User: What surface does this 94-residue minibinder cover on its target, an HPt domain-containing protein from Bacillota, possibly just one domain of it?

Target: MNIRECYDTIGADFEDVLGRLGSESLIQRFALKFIDDGSYNELTEALAEKNAEKAFRAAHTLKGICLNLGLKNLYTVSSDLTEKLRGRELDGYEALYEKVSEQYKITVNALKSVE

Starting binder: NNDAGLEGVSPEDKEKYREFIRGEVRKIIKEEGLEDAAEEDVEEAVKLIANIVIRIKLQKGLKSVKEAYRKNLDFIKNVLKIQLAIKKAERARQ

Backbone model:
Amino acid sequence: MNIRECYDTIGADFEDVLGRLGSESLIQRFALKFIDDGSYNELTEALAEKNAEKAFRAAHTLKGICLNLGLKNLYTVSSDLTEKLRGRELDGYEALYEKVSEQYKITVNALKSVE
Amino acid sequence: NNDAGLEGVSPEDKEKYREFIRGEVRKIIKEEGLEDAAEEDVEEAVKLIANIVIRIKLQKGLKSVKEAYRKNLDFIKNVLKIQLAIKKAERARQ
């Protein structure tokens, strides 16, 4: 599967990212680096530790990466969690985190299928 | 090719924008502790980022490259970090 087909599969906006980055090869290079990004694991660990400040920073970083790469669905759920964590209150985070976890797994599995 | 969508921008304007971006990128490198990056890779990143910022200006109808840069600073910092990491890995394979 090529990177354009991957973007279509996960509902990401390929043409928007192409308009900013200028080439399909650059999109692929940056998107495949997302597989190695540690922000999701940092988010998961911070929430398990009940460290709201660290969780906010990790969610905010993940959101920014998703915006850069046009990963629209993961961006949307990461943004919702970021706004929840902005006040450093953990009460009720679980439902938002589950949406992030679901979209993260979908996104990474699709990116791993790019040749 | 990184010049897609920039056919209406003069070479003089492109160089002017690169000079602005070069100054800003050097500040980011100092702030983020990226001074170990090779100068050749930094200059390549400057050219890439300048083109991206110009495209954002045109895509969003903004009045200046400066405004486009400032409104998108977090995005630009991430592009810089990723680009330098890629180029560093490529050098290690050579």

Model: It covers a mostly helical face, where the target's hydrophobic Leu21, Leu26 and Phe30 lie among Arg20, Arg29, Lys33 and Asn68. The binder meets it with its second and third helices. All structures and outcomes here are computed predictions, and none comes from an experiment.

User: The first step is R55E+N78G+V79I. In the binder, Arg55 on helix 2 rests against the target's Arg20. On helix 3, Asn78 grazes target Ile65 and Asn68, and Val79 touches Phe30.

Model: Predicted affinity decreases sharply, and the model finds no reliable placement for the binder. A charge reversal, a helix-loosening glycine and a bulkier side chain arrive together, so their effects cannot be separated.

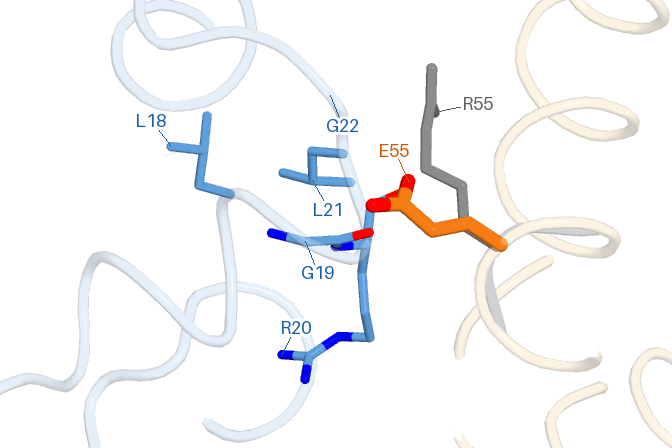
R55E overlaid on the earlier pose near target Arg20 and Leu21, with the old side chain gray, the new one orange and target residues blue. Throughout, dashed lines are the polar contacts of just the one model drawn; the discussion ignores those that don't recur across predictions.

User: What about F75N? Phe75, on helix 3, lies against the target's Asn68.

Model: Computed binding goes down steeply, leaving no trustworthy pose. A small amide probably cannot replace the broad nonpolar surface of the ring.

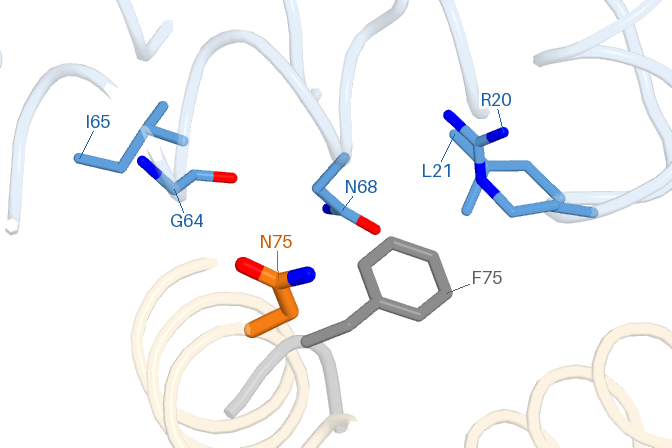
F75N with target Leu21, Ile65 and Asn68.

User: And R55Q, at the residue resting against target Arg20?

Model: It scores far below the parent sequence, and the docking becomes uncertain. Removing a positive charge beside another arginine might seem helpful, but the reach or flat guanidinium group of Arg55 apparently matters more.

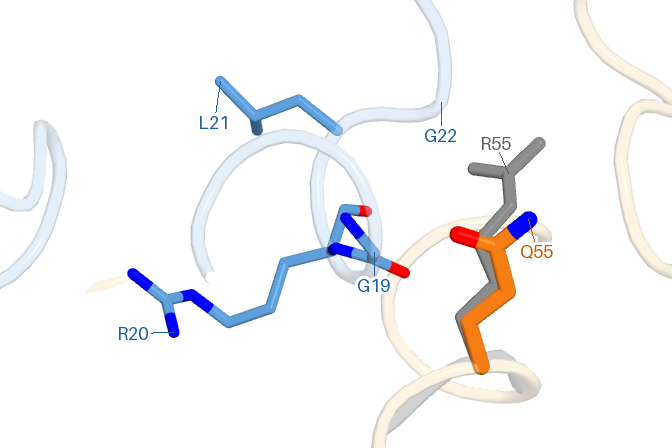
R55Q laid onto the earlier pose, beside target Arg20 and Leu21.

User: Next is L48W+D74E+F75N. Leu48 on helix 2 touches target Leu26, Asp74 on helix 3 has no lasting partner, and Phe75 meets Asn68.

Model: This variant is much less likely to bind, by the model, and has no dependable pose. F75N does that alone, so little can be learned about the other changes.

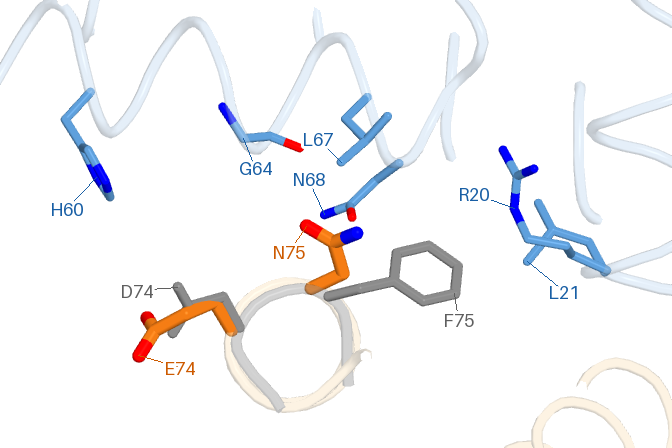
F75N and D74E overlaid on the earlier pose, near target His60 and Asn68.

User: What does E90D do? Glu90, late in helix 3, makes no persistent contact with the target.

Model: The change is predicted to be neutral. Asp90 finds no partner either, and shortening an unengaged acid seems to matter little. The parent sequence stays.

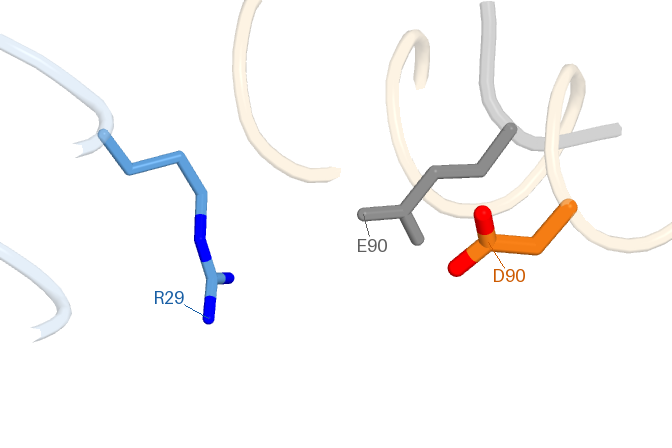
E90D with target Arg29.

User: Then V79K, replacing the valine against the target's Phe30?

Model: Predicted affinity drops heavily, and no convincing complex forms. Lysine probably brings a charge onto a nonpolar patch where it is costly to shed water.

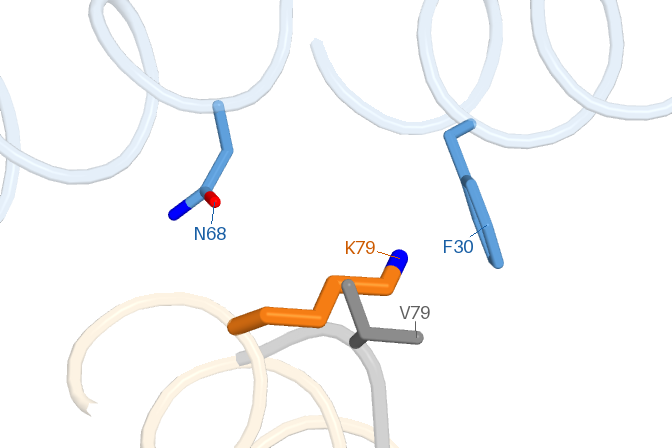
V79K near target Phe30 and Asn68.

User: How about I86E? Ile86, on helix 3, leans on the target's Arg29.

Model: Computed binding goes up, and this becomes the parent sequence. Glu86 forms salt bridges with Arg29 and Lys33, so an acid appears to suit this basic edge better than a hydrocarbon. Elsewhere, binder Ala4 meets target Gly22, Arg55 hydrogen-bonds to the Leu21 backbone, and Lys60 comes near the like-charged Arg20.

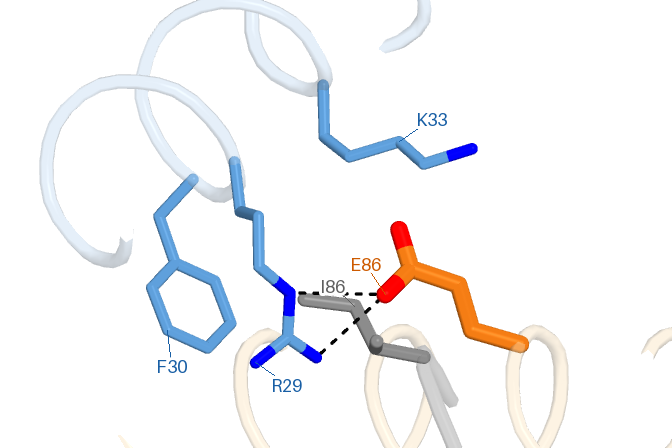
I86E with target Arg29, Phe30 and Lys33.

User: Now R70E+K81R+I82V, all on helix 3. Arg70 and Lys81 have no regular partners, while Ile82 touches target Phe30 and Lys33.

Model: The combination scores above the parent sequence and replaces it. Val82 keeps the same partners, and Glu70 and Arg81 remain unengaged. Binder Asp74 gains a hydrogen bond to target His60, and Asn78 settles against Ile65. The helix may sit a little better, but no single change can take the credit.

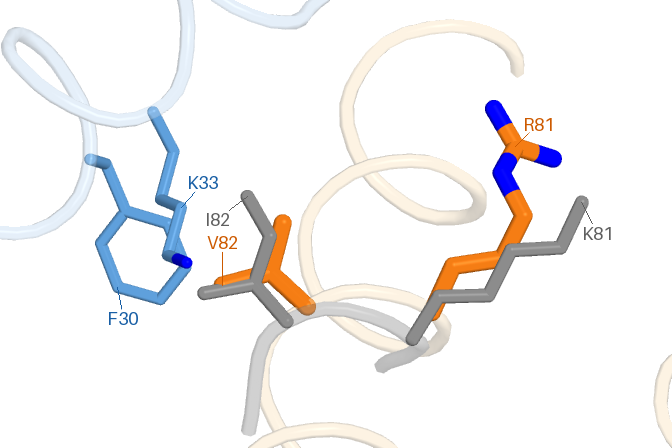
I82V and K81R, with target Phe30 and Lys33.

User: What happens with N72D? Asn72, on helix 3, hydrogen-bonds to the target's Asn68.

Model: Predicted affinity decreases. Asp72 keeps a hydrogen bond and lies against Asn68, and binder Lys60 is no longer close to Arg20, so the contacts do not explain the loss. Partly burying a charge may be the cost.

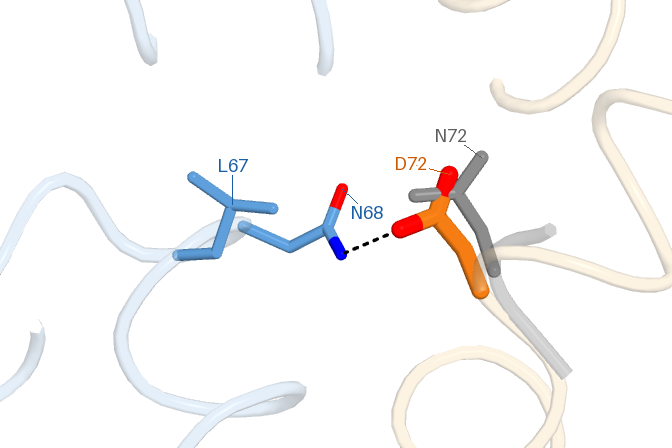
N72D beside target Leu67 and Asn68.

User: And Q59K? Gln59, on helix 2, hydrogen-bonds to target Asp16, including its backbone, and to Arg20.

Model: That is predicted to be strongly deleterious. Lys59 makes a salt bridge with Asp16 but loses the glutamine's hydrogen bonds. The binder's Leu48 also leaves Phe30, and Asn72 loses its bond to Asn68. An amide both donates and accepts hydrogen bonds, which likely suits neighboring opposite charges better than lysine, a donor only.

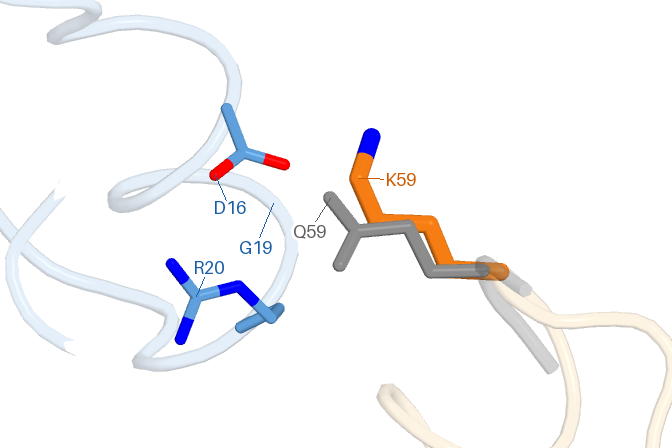
Q59K with target Asp16, Gly19 and Arg20.

User: The next step is L48F+V82E+Q83E. Leu48 touches target Leu26 and Phe30, Val82 touches Phe30 and Lys33, and Gln83, on helix 3, hydrogen-bonds to Arg29.

Model: Computed binding falls a long way. Glu83 forms a salt bridge with Arg29, but Phe48 and Glu82 both lose Phe30. Binder Asn72 loses its hydrogen bond too, and Asp74 parts from His60 and Thr61. Uncovering Phe30 plausibly outweighs the new charge pair, though the changes are not isolated.

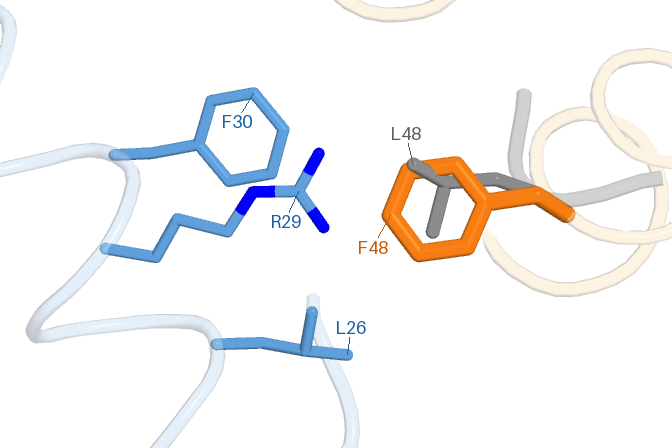
L48F with target Leu26, Arg29 and Phe30.

User: What about R55N+F75W+Q83W? Arg55 lies along target Gly19, Arg20 and Gly22 and bonds to the Leu21 backbone. Phe75 touches Leu21, Asn68 and Leu69, and Gln83 bonds to Arg29.

Model: By the model, binding is far less likely, with no credible pose. Shortening Arg55 could be enough, as with glutamine, though either tryptophan might also crowd the interface.

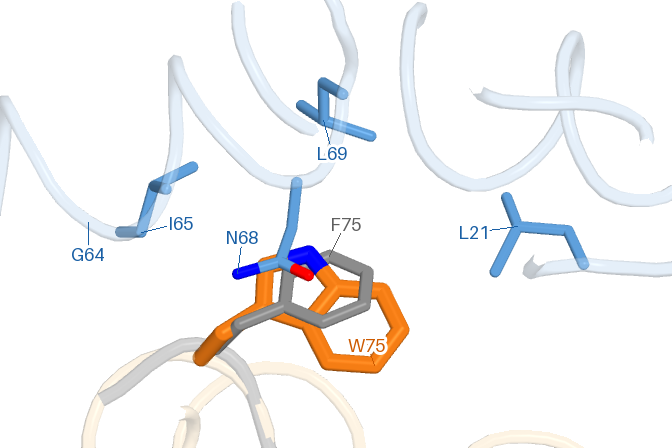
F75W laid onto the earlier pose, near target Leu21, Asn68 and Leu69.

User: Then N78Y, where the asparagine touches the target's Ile65?

Model: Predicted affinity increases greatly, and the change is carried forward. Tyr78 lies against Phe30, Lys33, Phe34, Asp37, Ile65 and Leu69, and hydrogen-bonds to the backbone of Phe30 and Phe34. The ring appears to fill a largely nonpolar hollow while its hydroxyl anchors it. Binder Arg81 gains a salt bridge with Asp37, although Glu86 loses its bridge to Lys33 and Arg55 leaves Gly19.

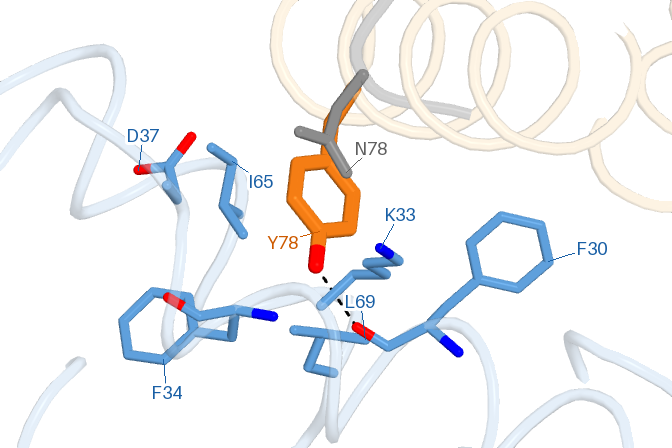
N78Y among target Phe30, Phe34, Ile65 and Leu69.

User: How does I52V+R55H+D74Y fare? Ile52, on helix 2, touches target Leu21. Arg55 meets Arg20 and the Leu21 backbone, and Asp74 bonds to His60 and touches Thr61.

Model: It scores far below the parent sequence. Val52 only brushes Arg20 and Leu21, and His55 stays against Arg20 but bonds to the Gly19 backbone instead. Tyr74 touches His60 and Thr61 without the hydrogen bond, and Glu86 loses its bridge to Arg29. A looser hold around Leu21 may contribute, but the blame cannot be divided.

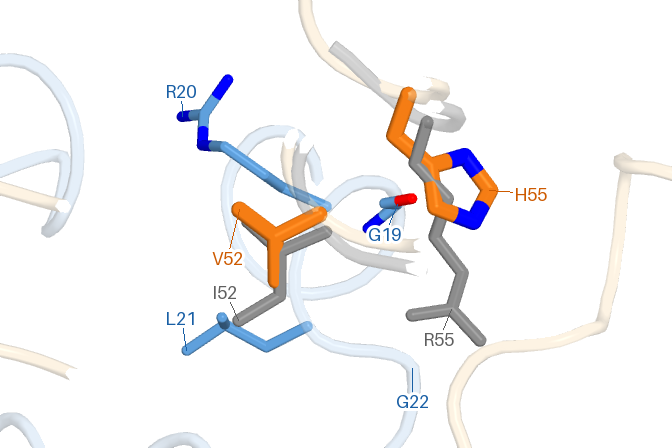
R55H and I52V beside target Gly19, Arg20 and Leu21.

User: And N1Y+L48A+F75W? Asn1, in the binder's opening loop, has no stable contact. Leu48 touches target Phe30, and Phe75 touches Leu21, Asn68 and Leu69.

Model: Computed binding goes down markedly. Tyr1 just grazes Leu26, and Ala48 loses touch with the target. Trp75 keeps its partners and adds Phe30, while Tyr78 loses Leu69. Alanine may leave a gap, or tryptophan may nudge the tyrosine aside.

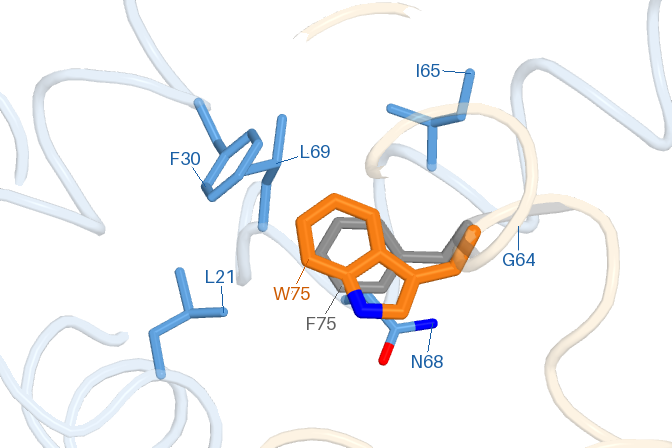
F75W with target Leu21, Phe30, Asn68 and Leu69.

User: What of R81F? Arg81 forms a salt bridge with the target's Asp37.

Model: Predicted affinity is essentially unchanged, so the parent sequence stays. Phe81 has no steady partner, and Arg55 regains Gly19. The lost bridge probably contributes little, as is common for exposed charge pairs.

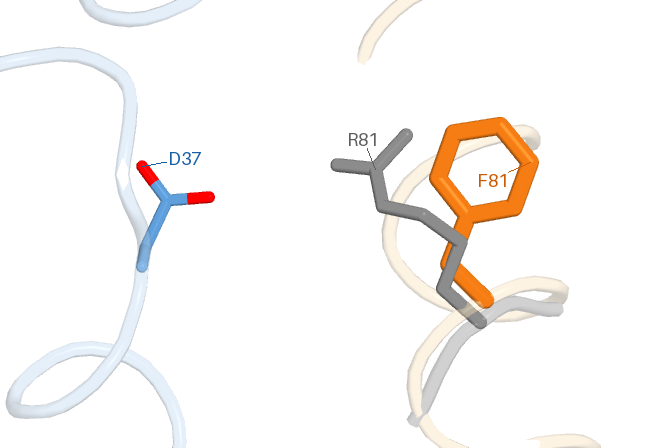
R81F with target Asp37.

User: Which design comes out best overall, and what does this target want?

Model: The best carries R70E+N78Y+K81R+I82V+I86E. It has a confidently modelled interface and scores far above the start in predicted binding.

Final binder: NNDAGLEGVSPEDKEKYREFIRGEVRKIIKEEGLEDAAEEDVEEAVKLIANIVIRIKLQKGLKSVKEAYEKNLDFIKYVLRVQLAEKKAERARQ

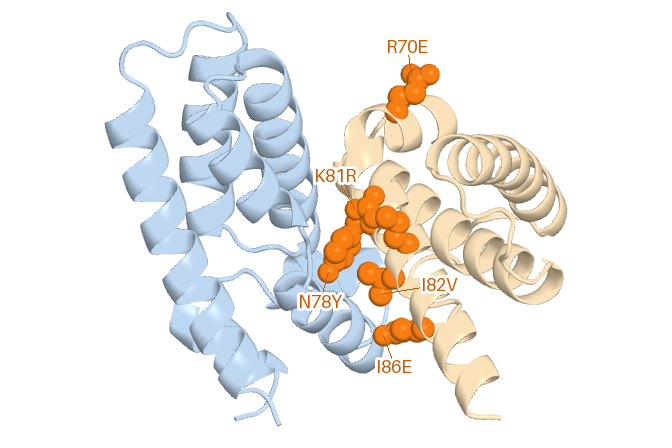
The whole final complex, with the target pale blue, the binder pale orange and side chains that differ from the start as orange spheres.

The predictions favor a nonpolar center over the target's Leu21, Phe30, Ile65 and Leu69. On the binder, that means tyrosine at 78, reaching the target backbone, phenylalanine at 75 and a hydrophobic residue such as valine at 79. Leu48, Ile52 and Val82 complete the patch, though the evidence for them comes from combined changes.

Around it, they favor the binder's long Arg55 by target Arg20 and Leu21, neutral amides at 59 and 72, and glutamate at 86 facing Arg29. Asp74 and Gln83 add hydrogen bonds whose individual worth is untested, while positions 81 and 90 tolerate the substitutions tried.

They disfavor shortening Arg55, putting a small polar residue at 75, adding charge over Phe30, and trading the hydrogen bonds of Gln59 for a salt bridge.